# Mutating a minibinder against Csm2

The target is the CRISPR system Cms protein Csm2 from Thermosediminibacteraceae, possibly just one domain of it: MQDNRMSNRGNQGGQDVNLLLDYVLKNIEIAINKEKDKRGDVLIKCAENFGEALKGVSYSKIRKVYNEAKRISREEFGDEAIYRLKFLKSLIAYTEGRFSELRKVKFSEVLSRAIDEAEKNEDNYKRFFDFFQAVIAYHRAKGGKE

The starting design is a 74-residue minibinder: MRREELERRAERFLRNVDSEDDPFREAVKLLAPGFEVEEPDGESFERFYRSEGFSSERDFLRALVRELLAILRR

Folding the sequences together gives this model.
């Protein structure tokens, strides 16, 4: 164990964004996989951490992608819904390209990996939309910009 | 949008994709019509479609819409 952590008052400033993202990047596939996370504990922890990591990003920059995800969620799981999820990855990557603060929190990588799991079956498909909704909720709860 | 109209629009997209000045915007109109497209800064999108194995935006979008059309015609 390293003990050269200087208590230079970082504890007063808030969470380390890199630690939040590290949890999300390690666990996002589990969070969306209903069989591996039946109770949703990993889903919620990922959503809380990612929502907090996004705190510095205005909701207005996320809302268009989230609204498109909501439109897709109203479709029955099947080939056409899966195809629209595949295109959503393109929209997310496009959105990240417009806003450097989204790149800093790996917005496209996280959501693209989540979508890849969502495509596998109907339970995971539903989990993706639950995750995204929870991310938005935690973004607001953690003081995220409007 | 009805399945038949979506199929016709997908066919029109494919006929026009090589001559289209902004094929991404046309793909959005077809696949996600409520999504607002603003002026692109496309570095992340280029990285994305290259990671999917495509060397150009047109080739990526063509393949995507061909897959949709195949789904609609089954």
């Amino acid at each position: 164990m390293q003990d050269n952590r200087m208590s230079n008052r970082g504890n007063q400033g808030g969470q380390d964004v890199n630690l939040l993202l590290d949890y999300v990047l390690k666990n996002i596939e589990i969070a969306i996989n209903k069989e591996k996370d039946k109770r949703g504990d990993v889903l919620i922890k990922c959503a809380e951490n990612f929502g907090e990591a996004l705190k510095g990003v205005s909701y207005s920059k996320i809302r268009k992608v989230y609204n498109e995800a909501k439109r897709i969620s109203r479709e029955e799981f099947g080939d056409e819904a899966i195809y629209r999820l595949k295109f959503l990855k393109s929209l997310i990557a496009y959105t990240e390209g417009r806003f450097s603060e989204l790149r800093k929190v790996k917005f496209s990588e996280v959501l693209s990996r989540a979508i890849d799991e969502a495509e596998k079956n109907e339970d995971n498909y539903k989990r993706f939309f639950d995750f995204f909704q929870a991310v938005i909720a935690y973004h607001r709860a953690k003081g995220g910009k409007e | 949008m009805r399945r038949e109209e979506l199929e016709r629009r997908a066919e029109r997209f494919l006929r026009n994709v090589d001559s289209e000045d902004d094929p991404f915007r046309e793909a959005v109109k077809l696949l996600a019509p409520g999504f607002e497209v603003e002026e692109p800064d496309g570095e992340s999108f280029e990285r994305f479609y290259r990671s999917e194995g495509f060397s150009s935006e047109r080739d990526f979008l063509r393949a995507l819409v061909r897959e949709l059309l195949a789904i609609l015609r089954r």

The site is a helical surface of the target. Its aromatic residues Y83, F87 and Y94 lie alongside V65, L91 and A93, with charged residues such as K64, D79, R98 and R103 around them. The starting binder covers it with helices 2, 3 and 4 and the loop that follows helix 2.

Every structure and binding effect described here is a computational prediction, not a measurement. Each round mutates the best design so far, called the parent, and is compared with it.

## Round 1: R47D

Think of R47D as a predicted downgrade to binding. In the parent, R47 on binder helix 3 lies close to the target's R103, positive against positive, so aspartate looks reasonable on paper. Yet the mutant has no reliably modelled pose, and there are no new contacts to explain the result. One like-charge pair is evidently a poor guide to this position. The starting design remains the parent.

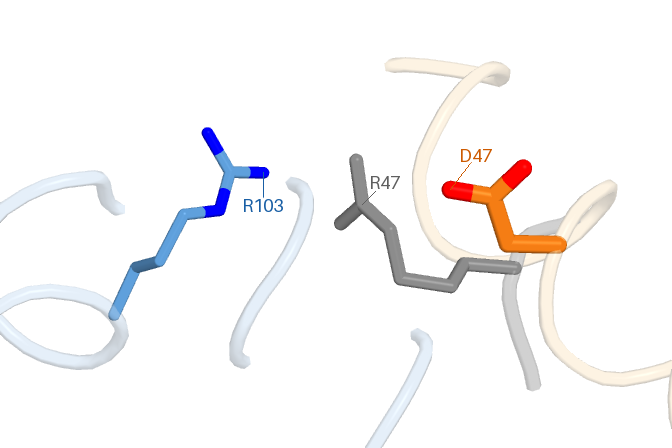
R47D near the target's R103, with the old side chain in gray, the new one in orange and target residues in blue. The close-ups each come from a single predicted structure, whose polar contacts are dashed; only those that persist from model to model count as bonds in the text.

## Round 2: L64M

L64M probably leaves the binder holding the target far more tightly, according to the prediction. L64 on binder helix 4 packs against the target's Y83 and F87. Methionine keeps that packing and adds a backbone hydrogen bond with Y83. Its flexible, unbranched side chain may settle between aromatic rings more easily than leucine does.

Elsewhere, binder F35 reaches target Y94, E39 forms a backbone hydrogen bond with target R98, and D41 meets target G97. Binder A27 leaves target F87, and binder R47 no longer crowds target R103. The benefit may therefore involve a wider reseating. L64M is carried forward.

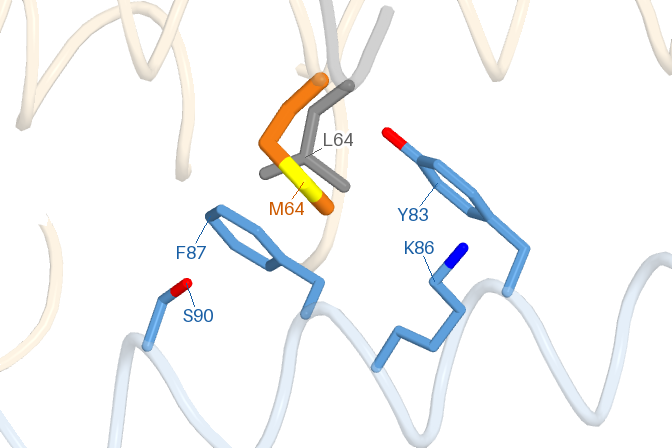
L64M with target residues Y83, K86, F87 and S90.

## Round 3: F35N

Introducing F35N into the binder sharply lowers its predicted affinity. F35 sits in the loop after helix 2 and lies against the target's K64, V65, L91 and Y94. With asparagine there, the complex cannot be placed with confidence. A small polar amide is a poor substitute for a ring on such a greasy patch, which suggests that F35 anchors the loop. The parent keeps its phenylalanine.

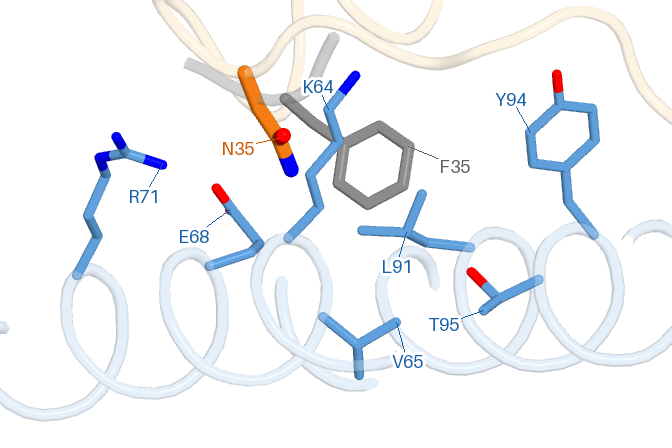
F35N with target residues K64, V65, E68, R71, L91, Y94 and T95.

## Round 4: G42N

With G42N, the binder's modelled hold on the target tightens. G42, in the loop leading into helix 3, has no consistent contact with the target. Asparagine hydrogen-bonds to the backbone of target Y94 and rests against G97. The binder gives up the E39 bond to target R98 and the D41 contact with target G97, but the trade appears worthwhile, perhaps because a short amide suits exposed backbone. G42N joins L64M in the parent.

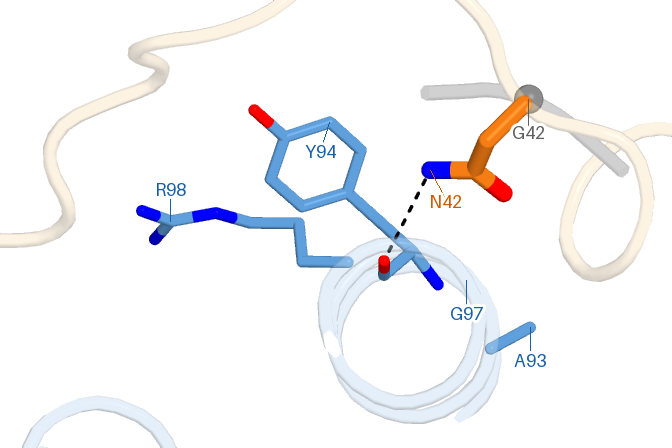
G42N with target residues A93, Y94, G97 and R98.

## Round 5: Y49R

If we introduce Y49R, we can expect roughly steady binding. Neither tyrosine nor arginine at this helix 3 position engages the target consistently. Binder F45 shifts from target A93 to Y94, with no apparent net effect. Even a large change in chemistry seems tolerable at this spot off the interface. The parent is unchanged.

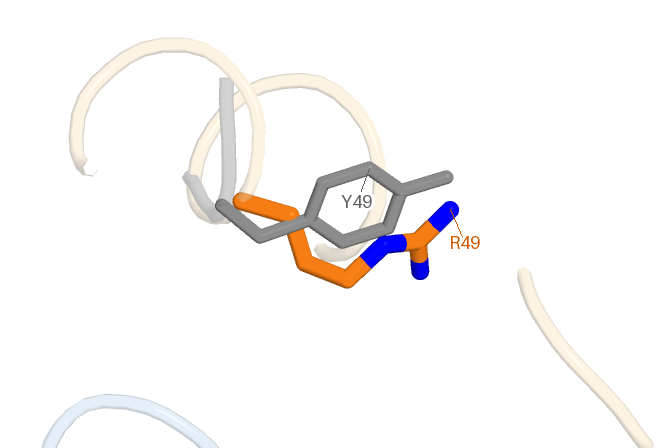
Y49R, with no target residue near enough to draw.

## Round 6: L68I

Think of L68I as a major downgrade to predicted binding. Both leucine and isoleucine at this helix 4 position pack against target Y83. Binder A27 regains contact with target F87, while the salt bridge between binder E67 and target K86 disappears.

Those changes hardly account for so large a drop. Isoleucine branches right next to the backbone and favors helices less than leucine, so it may disturb how helix 4 sits. L68 stays.

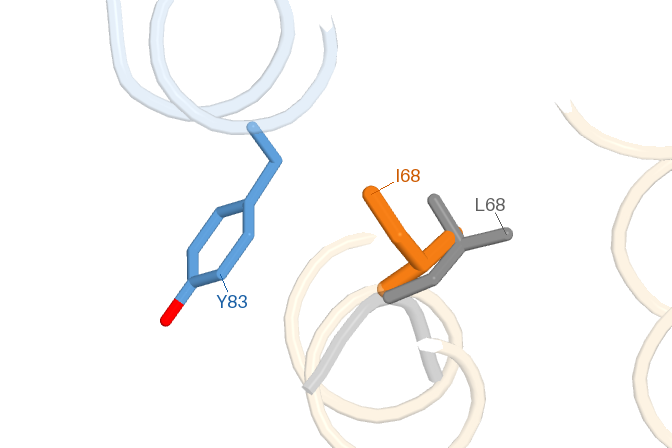
L68I beside the target's Y83.

## Round 7: L30V, Y49R and E52Q

Together, L30V, Y49R and E52Q probably leave the binder less tightly bound in the model. None of the original residues has a lasting target contact. V30 on helix 2 only grazes target R84, and R49 and Q52 on helix 3 remain out of steady contact.

The binder loses L31's packing on target Y83 and E67's salt bridge to target K86, and F45 again moves from target A93 to Y94. Y49R alone is about neutral, so suspicion falls on the other mutations or the combination, but we cannot separate them. None is kept.

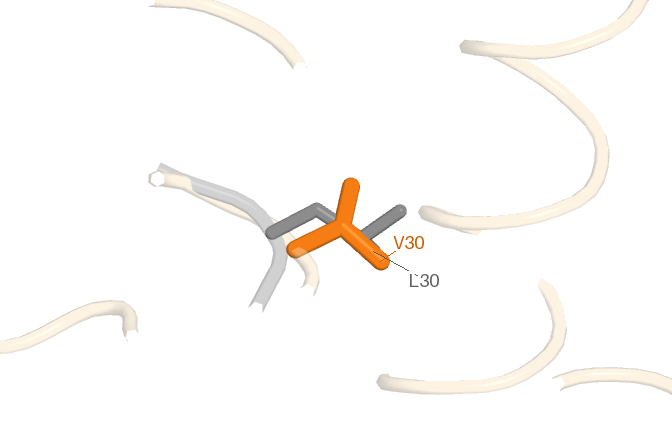
L30V, with no target residue within drawing range.

## Round 8: E57D

Introducing E57D into the binder keeps its predicted affinity about the same. This helix 4 residue has no regular target contact as either glutamate or aspartate, and the swap preserves its charge. Binder F45 loses its contact with target A93, apparently at little cost. The parent stays as it is.

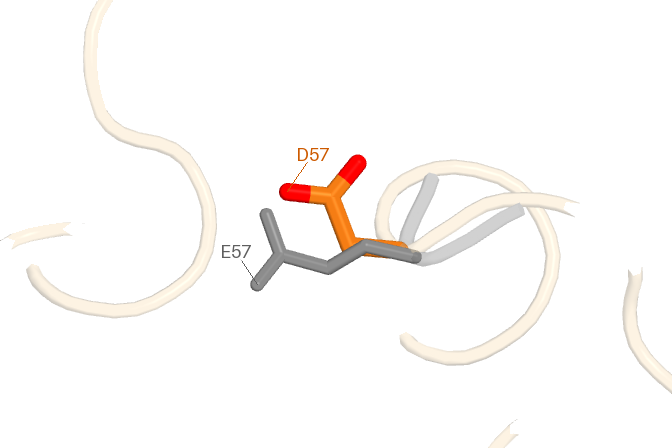
E57D, with no target residue close enough to show.

## Round 9: P33Q

With P33Q, the binder's computed hold loosens greatly. P33 only brushes target R71, yet the glutamine mutant yields no trustworthy pose. So light a contact does not explain the loss. Proline restricts the backbone, and here it may shape the loop that presents binder F35 to the target. P33 is retained.

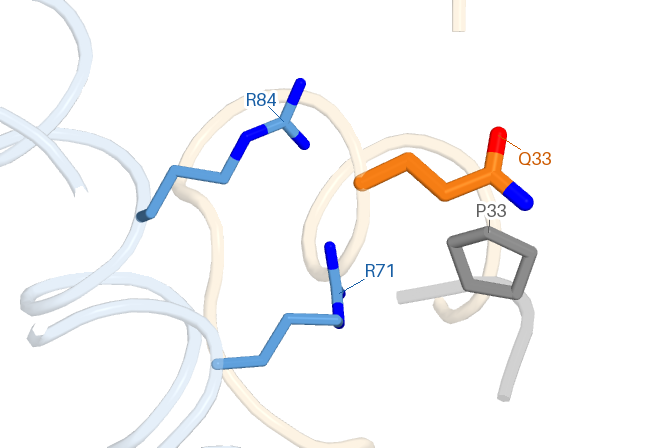
P33Q laid onto the parent's pose, with target residues R71 and R84.

## Round 10: E39Y

If we introduce E39Y, the prediction is looser binding. In the current parent, binder loop residue E39 makes a backbone hydrogen bond with target Y94. Tyrosine loses that bond and makes only glancing contact with Y94. A backbone bond depends on how the loop lies, so the bulky ring may be pulling it out of position without finding useful packing of its own. E39 stays.

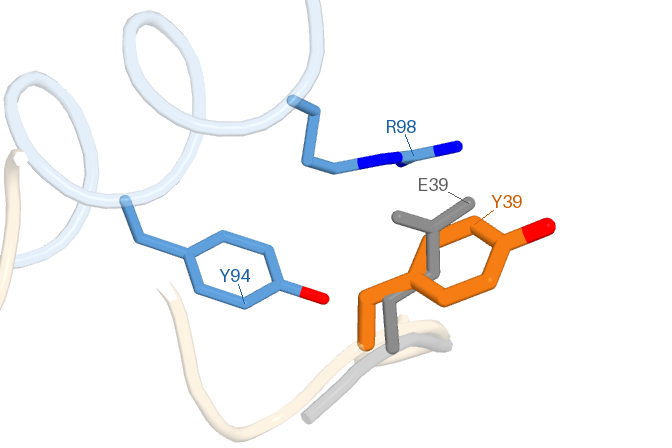
E39Y with target residues Y94 and R98.

## Round 11: R47H

Think of R47H as a steep downgrade in modelled binding. In this parent, binder R47 lightly touches target E96 and R103, whereas histidine makes no steady contact at all.

Aspartate and histidine are both shorter than arginine, and neither supplies a dependable positive charge. Reach toward the acidic E96 could thus matter more than repulsion from R103, although such faint contacts leave the size of the drop unexplained. R47 is kept.

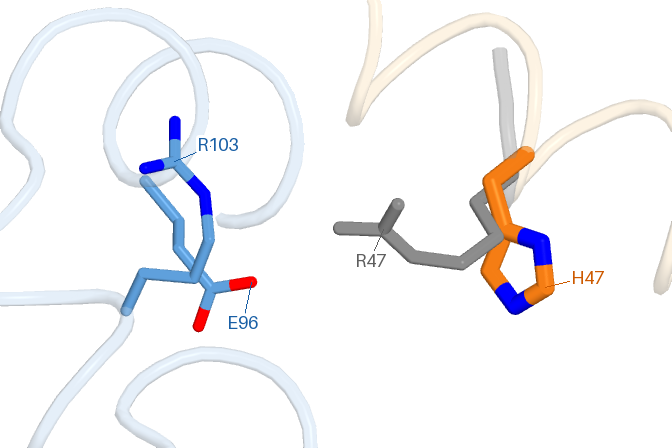
R47H with target residues E96 and R103.

## Round 12: F24Y

F24Y probably leaves the binder with a weaker predicted grip. F24 on helix 2 packs against target Y94. Tyrosine keeps that contact, reaches target F87, and hydrogen-bonds to both the side chain and backbone of target S90. Binder F45 loses touch with target A93.

The new contacts look attractive and do not explain the outcome. One possibility is that stripping water from the hydroxyl and fitting it into the interface costs more than the bonds return. The parent keeps F24.

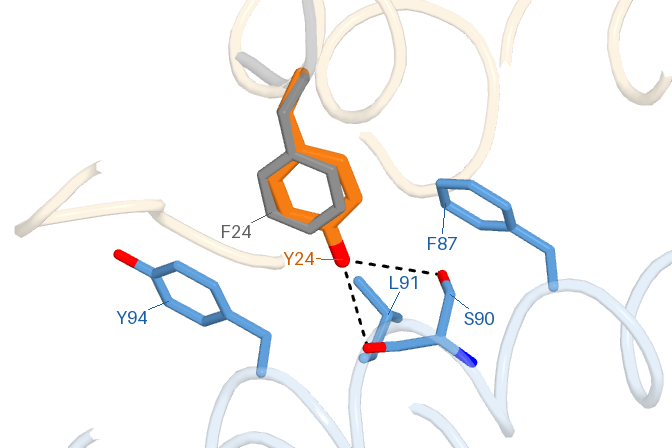
F24Y with target residues F87, S90, L91 and Y94.

## Round 13: F48Q

Introducing F48Q lowers the binder's computed affinity. F48 on helix 3 covers target K89, S90 and A93. Glutamine touches the same residues and adds a hydrogen bond to S90. Binder E52 gains a salt bridge with target K89, while binder F45 leaves target A93.

Again, a new bond to S90 comes with a worse prediction. The broad nonpolar face of phenylalanine is likely worth more here than the polar additions. F48 stays.

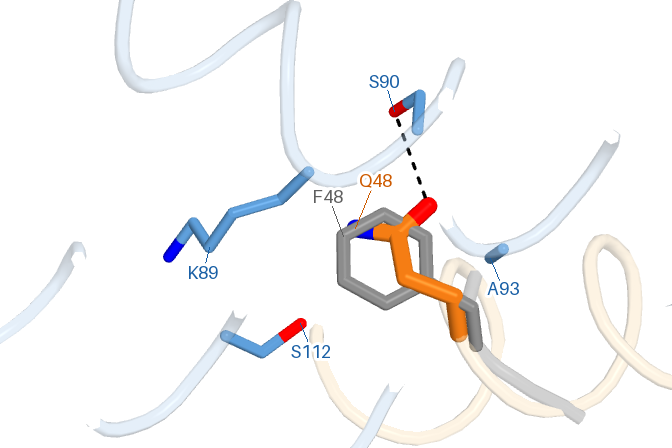
F48Q with target residues K89, S90, A93 and S112.

## Round 14: V28A, L31E and S44N

With V28A, L31E and S44N, the predicted hold on the target loosens. On binder helix 2, V28 packs against target F87 and L91, while alanine scarcely reaches F87. E31 keeps leucine's packing on target Y83 and F87 and its backbone bond with R84. It adds a salt bridge to R84, a hydrogen bond to Y83 and a backbone bond with target R71.

On helix 3, N44 keeps serine's hydrogen bond to target E96, swaps packing on E96 for G97, and bonds to the backbone of A93. Binder F24 and A27 pick up target L91 and F87 respectively, and F45 loses target A93.

Thinner hydrophobic packing and a charge beside the aromatic rings could outweigh the new bonds, but no single mutation can be blamed. The set is dropped.

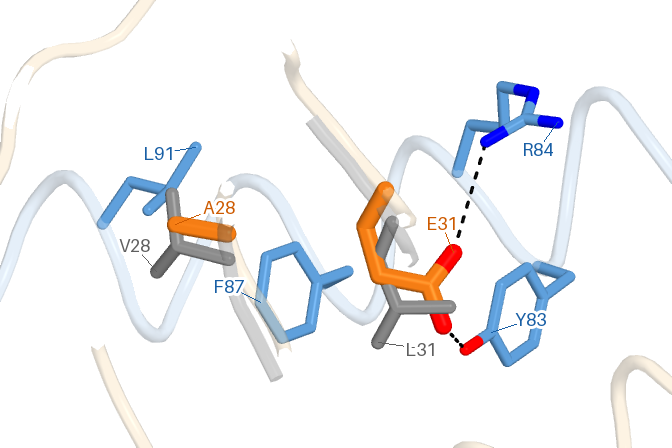
L31E and V28A with target residues Y83, R84, F87 and L91.

## Round 15: A32L

If we introduce A32L, we should expect much looser binding. A32, at the start of the binder loop, rests against target E68. Leucine instead reaches target I72, F87, L88 and L91.

That sounds like good hydrophobic packing, but the surroundings rearrange. Binder G34 and F35 gain backbone bonds to target E68, and binder L61 meets target F87. Meanwhile F35 leaves target V65, and the salt bridges from binder E36 and E67 to target K64 and K86 break. Leucine may be too long to fit without displacing its neighbors. The parent keeps A32.

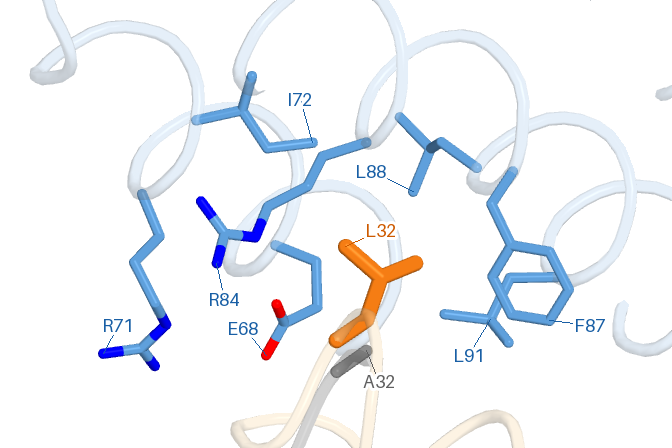
A32L with target residues E68, R71, I72, R84, F87, L88 and L91.

## Round 16: A32V, N42G and E57D

Think of A32V, N42G and E57D together as a predicted upgrade to binding. V32 keeps alanine's contact with target E68 and adds F87 and L91. Returning to G42 gives up the contacts with target Y94 and G97, and D57 remains off the interface. Binder F24 gains target S90, E36 trades its salt bridge with target K64 for a backbone bond, and F45 loses target A93.

Valine may fill space that leucine overfills. Still, although E57D alone is about neutral, A32V is never tested by itself, so the credit belongs to the set. This combination becomes the parent.

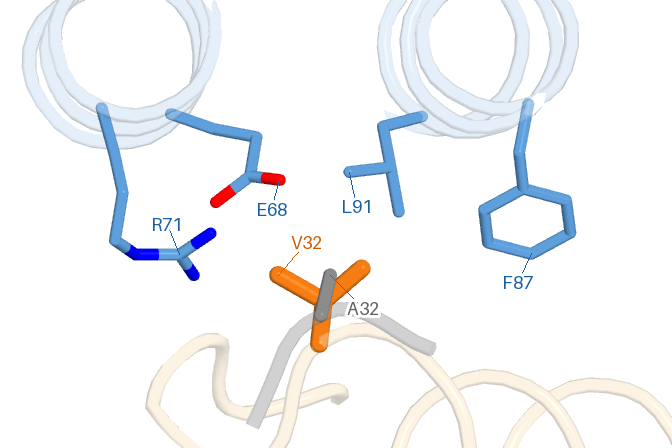
A32V with target residues E68, R71, F87 and L91.

## The resulting design

The best design overall comes from round 16: MRREELERRAERFLRNVDSEDDPFREAVKLLVPGFEVEEPDGESFERFYRSEGFSSDRDFLRAMVRELLAILRR

It differs from the start by A32V, E57D and L64M, since position 42 is back to glycine. Its interface is modelled with confidence, and its predicted binding is far better than the starting design's.

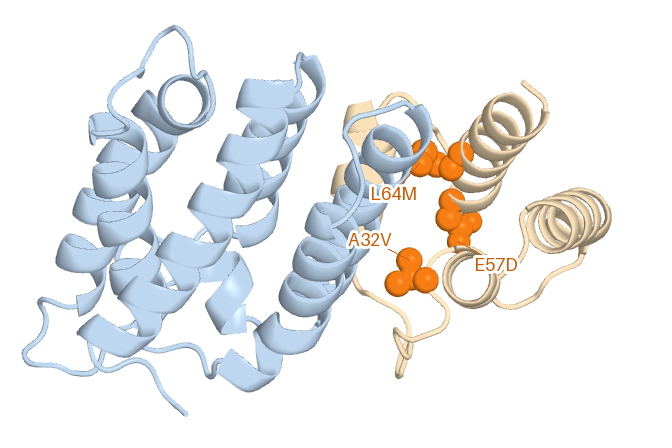
The whole final complex, with the target in pale blue, the binder in pale orange and side chains that differ from the start as orange spheres.

## What this target wants from a binder

The predictions favor well-fitted nonpolar side chains over the target's Y83, F87, L91 and Y94. On helix 4, that means methionine at binder position 64 and leucine at 68. Around helix 2 and its loop, the best design uses V28, L31 and a compact valine at 32. Phenylalanine is preferred to the more polar replacements tried at 24, 35 and 48.

The favored loop keeps P33 and E39, and helix 3 keeps the long, positive R47, which in the final model forms a salt bridge with target E96. Other charged pairs line the edge: binder E38 with target K64 and R98, E67 with target K86, R3 with target E80, and R74 with target D79. Binder positions 49 and 57 tolerate the changes tried.

The predictions argue against leucine at binder position 32, isoleucine at 68, a shorter residue at 47, and trading nonpolar packing for extra hydrogen bonds. On this surface, a longer list of contacts often comes with weaker predicted binding.